The target is a glutaredoxin-like protein, with this sequence: MSNHVTLYTTTWCPFCQRLTKALDRTNTPYTNIDVEQDLDAAAWVESVNDGNRVVPTVKYSDGTHATNPPASEVRRKLEELSS

The starting binder is a 94-residue minibinder: EEEEEEEEEDDDDLDDNAITASEMLKFAEKVVEILEKRLKKKKSKKAKKKIKKKLKKVRKLKKKVEEMHAAGDGPGNNKKYLKIHVKMFNILKD

Modelled complex:
């Protein structure tokens, strides 16, 4: 199964937990990166959020990203990428 | 002129990701915990005072969430919660 969706999260952030819960409920595949354990990931998140470490931030396999997107947006983007 | 129908569709998407007061309060409590751990590690009065100012800001934001919840949760609270979320991350960054 291809990995088109990467979530940049923290384990304690309720918005991250809500997004992953919604994606899990629909069996949506994704890779999760904990930005507290990966400084390069944290730097990237900050670079795309005006210097703010805003989580969840999603990176897609086509190089685009979304900051705190709804789960429905992630699912639609995944279907586009998987075709 | 076209209008109104756009909002109804957006409401369905927002409900899928609506941020609750409970989630915001859990987030605020974690931010306080992180700052309190930093406060215990600092030895100088100046460093402790800086962290205490951050704690005051976070507790004020937490109280605002509690007041919004007590006044009744509605779709408009989601955008306000997201703004508070960003402010708290910025406080932790410094």
């Amino acid at each position: 199964m291809s990995n088109h969706v990467t979530l940049y999260t923290t384990t304690w952030c309720p918005f991250c937990q809500r997004l992953t819960k919604a994606l899990d409920r629909t069996n949506t595949p994704y890779t999760n990166i904990d930005v507290e354990q990966d400084l390069d990931a944290a730097a990237w998140v900050e670079s795309v959020n005006d210097g703010n470490r805003v989580v969840p931030t999603v990176k897609y396999s086509d190089g685009t990203h979304a900051t705190n997107p709804p789960a429905s947006e992630v699912r639609r983007k995944l279907e586009e990428l998987s075709s | 002129e076209e209008e109104e129908e756009e909002e109804e569709e957006d409401d369905d998407d927002l409900d899928d990701n609506a941020i609750t007061a409970s989630e915001m309060l859990k987030f605020a409590e974690k931010v306080v915990e992180i700052l309190e751990k930093r406060l215990k590690k600092k030895k100088s009065k100046k460093a402790k005072k800086k962290i205490k100012k951050k704690l005051k800001k976070v507790r004020k934001l937490k109280k605002k969430v509690e007041e919004m919840h007590a006044a009744g949760d509605g779709p408009g609270n989601n955008k306000k919660y997201l703004k508070i979320h960003v402010k708290m991350f910025n406080i932790l960054k410094d």

The site on the target combines helical residues (Pro14, Phe15, Arg18, Ala22, Arg25) with loop residues (Trp12, Cys13, Asp50 through Val55, Asn68). All structures and binding effects here are computed rather than measured, however believable they seem. Each step modifies the best design so far.

Step 1. What's the binding verdict on F89Q?

Prediction: Indifferent, with no real change. The starting design cannot be placed reliably on the target, so there are no earlier contacts to compare. The new Gln89, in binder helix 4, rests against target Trp12 without evident benefit, and the starting design stays.

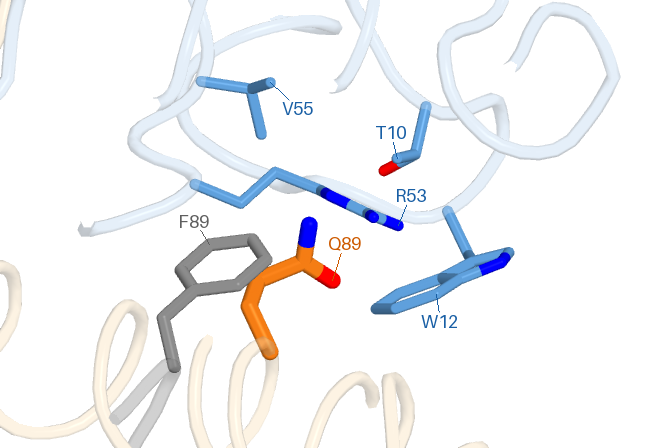
F89Q, with the old side chain gray, the new one orange, and target Thr10, Trp12, Arg53 and Val55 blue. Only one of the repeated predictions is pictured each time, with dashes for its possible hydrogen bonds; the text goes by what most predictions agree on, which may be fewer bonds.

Step 2. For binding to the target, is N17D an upgrade or a downgrade?

Prediction: An upgrade. Asp17, in a binder loop, only grazes target Arg18 and Pro70, but the binder now has a defined placement. Adding negative charge near an arginine may help even without close contact. N17D is kept.

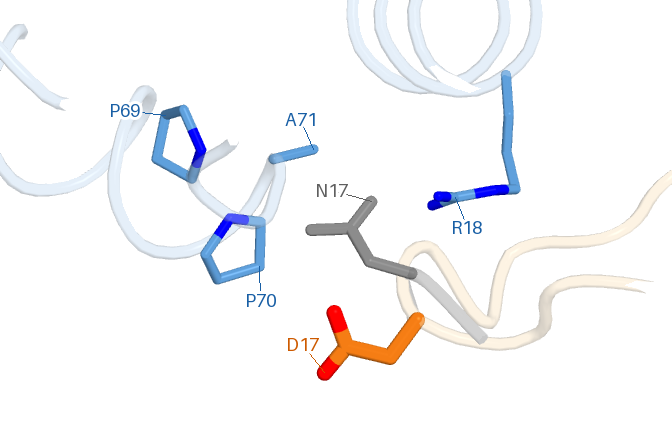
N17D with target Arg18, Pro69, Pro70 and Ala71.

Step 3. Would K30L, L82I and N90S together hurt the binder's grip?

Prediction: No, binding should hold steady. In binder helix 2, Leu30 lies against target Trp12 as lysine did. In helix 4, positions 82 and 90 still just brush target Asn68 and Asn52, respectively. Binder Val86 gains packing on target Val54, while binder Lys93 loses its hold on target Asp50 and Asn52. These changes may cancel, and the set is not kept.

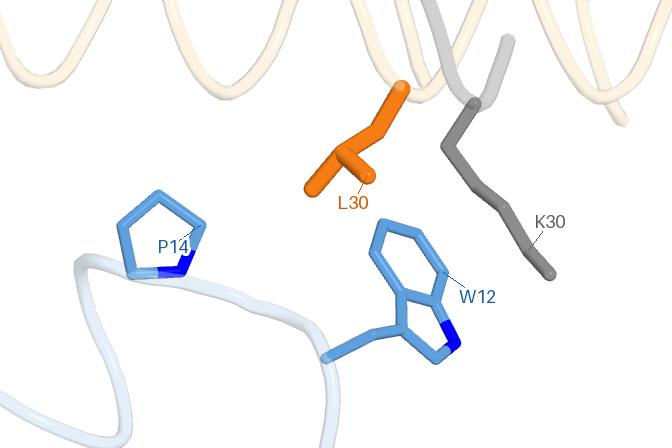
K30L with target Trp12 and Pro14.

Step 4. If L82A, V86L and K93R were made, would binding suffer?

Prediction: No, it would improve. Binder Leu82 scarcely reached target Asn68, whereas the smaller Ala82 sits against target Phe15. Leu86 reaches target Val54, where valine had no steady contact. Arg93, in the binder's terminal loop, retains lysine's hydrogen bond to the target's Asp50 backbone and its packing on Gly51 and Asn52. Binder Asp16 loses a backbone hydrogen bond to target Arg18. Better hydrophobic fit along helix 4 is a plausible cause, though no single substitution can be credited. All three are kept.

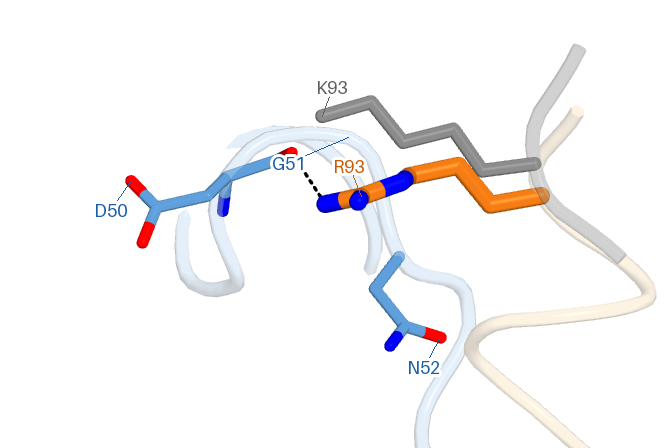
K93R with target Asp50, Gly51 and Asn52.

Step 5. Could H85F cost the binder some of its grip?

Prediction: Yes, the grip loosens greatly. His85, in binder helix 4, packs against target Phe15 and hydrogen-bonds to the backbone of target Val55. With phenylalanine, the binder has no reliable placement. The larger, nonpolar ring probably suits this spot beside the target backbone poorly. His85 stays.

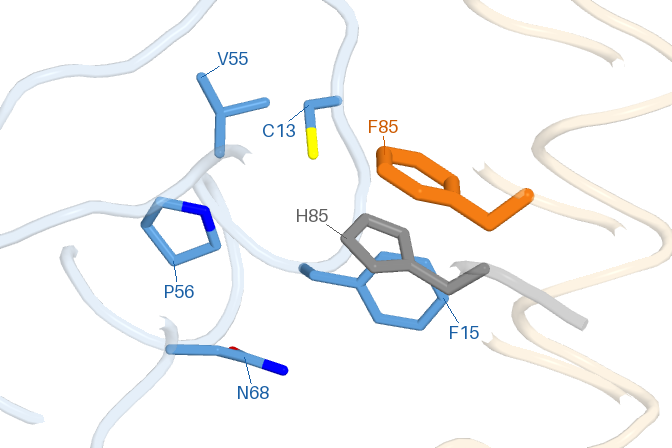
H85F with target Cys13, Phe15, Val55, Pro56 and Asn68.

Step 6. How would you characterise the effect of I19V on binding?

Prediction: Favorable, as binding improves. This binder loop residue nestles against target Pro14, Phe15 and Arg18 both before and after, and binder Tyr81 now also meets Phe15. Trimming one carbon may let the surfaces settle together. I19V is carried forward.

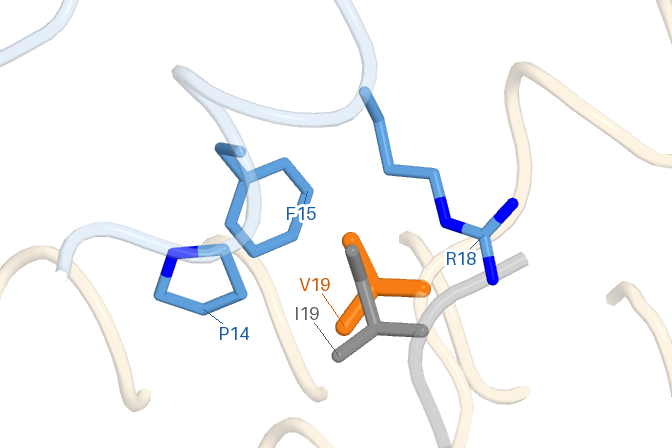
I19V with target Pro14, Phe15 and Arg18.

Step 7. What's the binding verdict on F27W?

Prediction: Unfavorable, with much weaker binding. Either ring at this helix 2 position contacts target Trp12 and Pro14, but with tryptophan, binder Ile34 and Phe89 both lose Trp12. The extra bulk seems to disrupt the packing around that target ring. Phe27 stays.

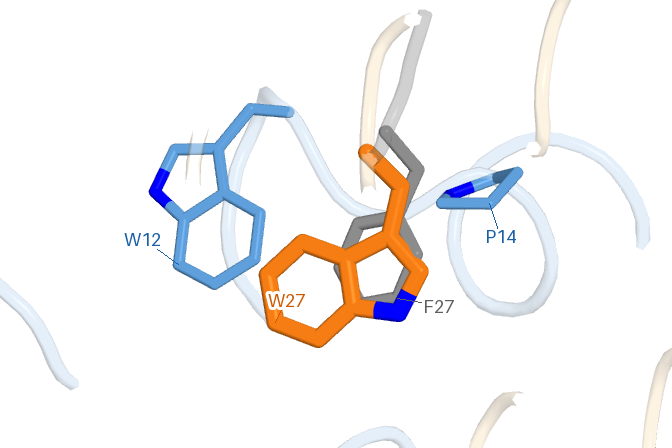
F27W with target Trp12 and Pro14.

Step 8. Is the L86I variant an upgrade or a downgrade for binding?

Prediction: A downgrade. Both side chains reach from binder helix 4 to target Val54, so the contacts do not explain the difference. Isoleucine, like the earlier valine, branches close to the backbone and may fit this helix less well. Leu86 stays.

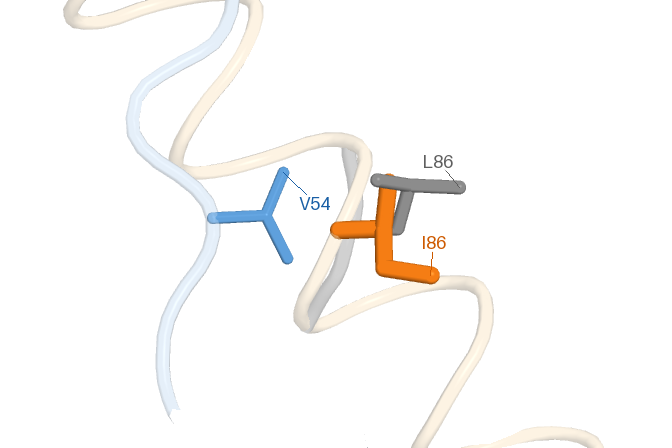
L86I with target Val54.

Step 9. Would F89Q, made on the best design so far, hurt the binder's grip?

Prediction: No, it would improve it. Binder Phe89 lies across target Trp12, Arg53, Val54 and Val55. Gln89 keeps the Val54 packing and hydrogen-bonds to the Val55 backbone. Binder His85 gives up its own bond to that backbone and gains target Pro14, while binder Tyr81 loses its packing on target Phe15.

An amide is a natural partner for exposed backbone. The same substitution made no difference in step 1, which suggests that it pays only once the surrounding interface is established. This time it is kept.

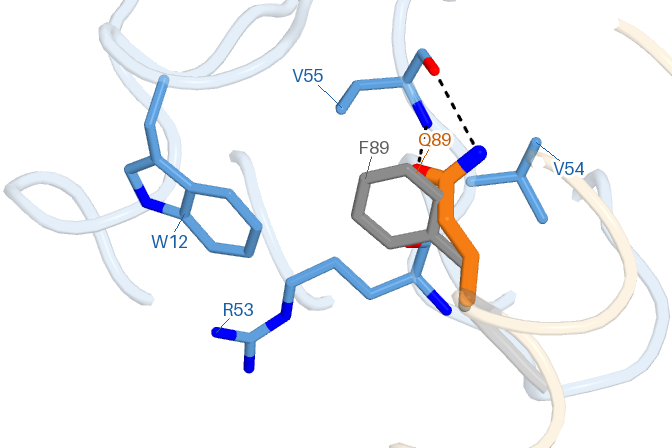
F89Q with target Trp12, Arg53, Val54 and Val55.

Step 10. If D17S were made, would binding suffer?

Prediction: Yes, it would. Binder Asp17 lightly touches target Arg18, Ala22 and Arg25, whereas serine skims only Arg18. Aspartate has now outperformed two neutral residues, pointing to charge attraction toward the arginines. Asp17 stays.

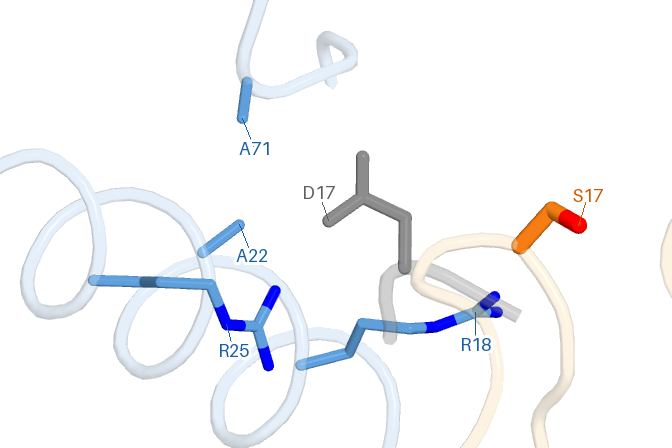
D17S with target Arg18, Ala22, Arg25 and Ala71.

Step 11. Could E23I, K30I and R93T cost the binder some of its grip?

Prediction: Yes, a great deal. Beforehand, binder Glu23 in helix 2 forms a salt bridge with target Arg18, Lys30 leans on target Trp12, and Arg93 holds target Asp50 and Gly51. The variant cannot be placed with confidence. Three long, charged side chains are replaced at once, so the blame cannot be divided. None of the substitutions is kept.

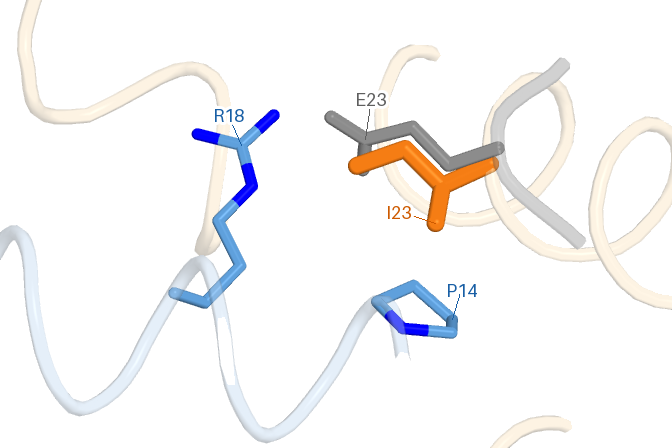
E23I, with the variant laid onto the earlier design's pose, beside target Pro14 and Arg18.

Step 12. How would you characterise the effect of D10N, K30R and Y81F?

Prediction: Favorable, with stronger binding. In binder helix 4, Phe81 packs against target Phe15, which tyrosine only brushed. Arg30 keeps lysine's contact with target Trp12, and binder Val31 joins it. Position 10, in helix 1, has no steady target contact either way. Closer packing on the two target rings may explain the gain, but the substitutions are not tested separately. All three are kept.

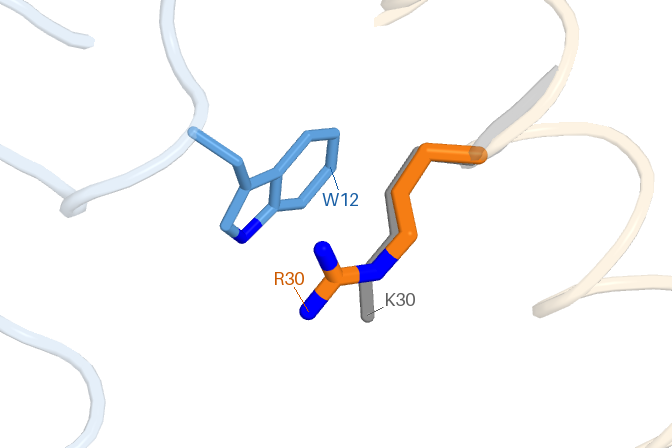
K30R with target Trp12.

Step 13. What's the binding verdict on D13Q, I34M and R93L?

Prediction: Unfavorable, with far weaker binding. In binder helix 2, Met34 lacks isoleucine's contact with target Trp12, and Val31 loses that contact too. Leu93 trades arginine's hydrogen bond to target Asp50 and packing on Gly51 for packing on target Asn52 and Arg53. Binder loop position 13 has no steady contact before or after. Either disturbed patch could be responsible, and the set is dropped.

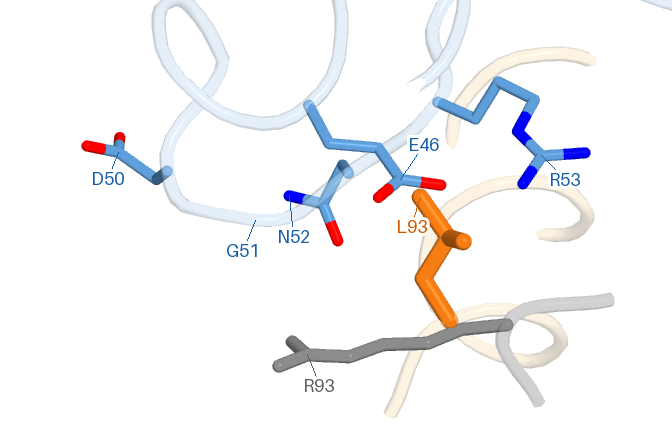
R93L with target Glu46, Asp50, Gly51, Asn52 and Arg53.

Step 14. For binding, is E23G an upgrade or a downgrade?

Prediction: A large downgrade. Gly23 loses the salt bridge to target Arg18 and hardly reaches target Pro14. Binder Ala18 also loses its backbone hydrogen bond to that arginine, and binder Val31 leaves target Trp12. New packing of binder Phe27 on target Cys13 and a salt bridge from binder Arg30 to target Glu36 do not compensate. The lost charge pair probably matters, consistent with step 11, although glycine may also destabilise helix 2. Glu23 stays.

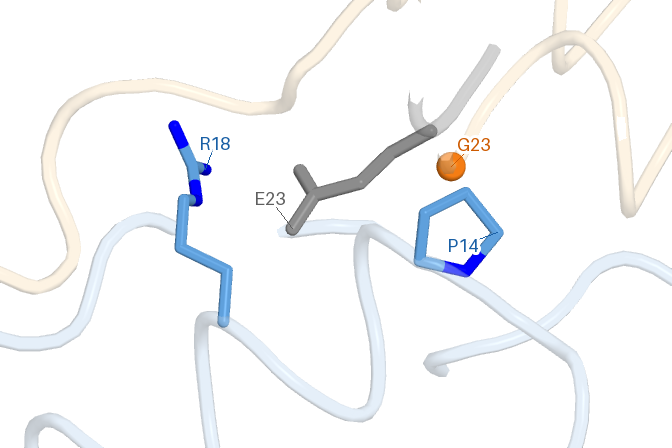
E23G with target Pro14 and Arg18.

Step 15. Would F81Y, N90F and L92I hurt the binder's grip?

Prediction: Yes, they would weaken it severely. All three lie in binder helix 4. Position 81 still packs against target Phe15, and 92 still only grazes target Trp12. Phe90 touches target Asn52 but cannot make asparagine's hydrogen bond to it, and binder Arg93 lets go of target Asp50 and Gly51. Lost polar pairing with this loop is a likely, though unisolated, cause. The set is dropped.

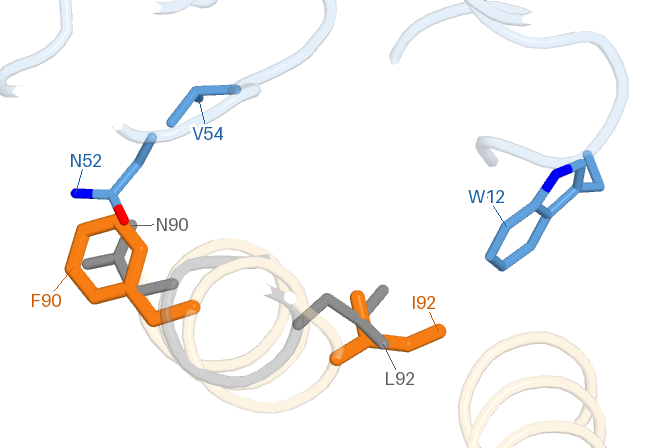
N90F and L92I with target Trp12, Asn52 and Val54.

Step 16. If K56R were made, would binding suffer?

Prediction: No, it would hold steady. Neither side chain at this position in binder helix 3 makes steady target contact. A salt bridge appears between binder Asp16 and target Arg25 without clear benefit, and K56R is not kept.

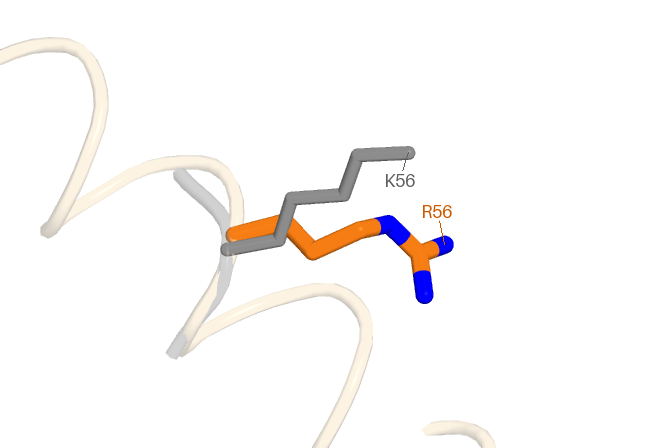
K56R, with no target residue close enough to be drawn.

The best design overall comes from step 12 and carries D10N, N17D, I19V, K30R, Y81F, L82A, V86L, F89Q and K93R. It has a confidently modelled interface and is predicted to bind far better than the start. Its sequence is: EEEEEEEEENDDDLDDDAVTASEMLKFAERVVEILEKRLKKKKSKKAKKKIKKKLKKVRKLKKKVEEMHAAGDGPGNNKKFAKIHLKMQNILRD

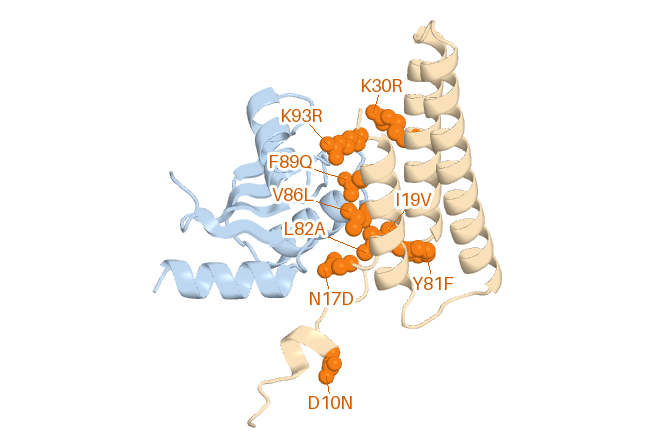
The final complex, with the target pale blue, the binder pale orange, and side chains that differ from the start as orange spheres.

Against this target, the predictions favor closely sized packing around its Trp12, Pro14 and Phe15. Binder Phe27, Arg30, Val31 and Ile34 cover Trp12, while binder Val19, Phe81, Ala82 and His85 gather around Phe15, with Val19, Phe27 and His85 also meeting Pro14. They favor acidic side chains at binder positions 17 and 23, which form salt bridges with target Arg25 and Arg18 in the final model. Along the target loop, they favor Leu86 against target Val54, together with hydrogen bonds from binder Gln89, Asn90 and Arg93 to the target's Val55 backbone, Asn52 and Asp50 backbone, respectively.

In the binder, the predictions argue against larger rings at 27 and 85, isoleucine at 19 or 86, and removing the charge at 17 or 23. Hydrophobic replacements at 90 and 93 also look best avoided, though that evidence comes only from combined substitutions.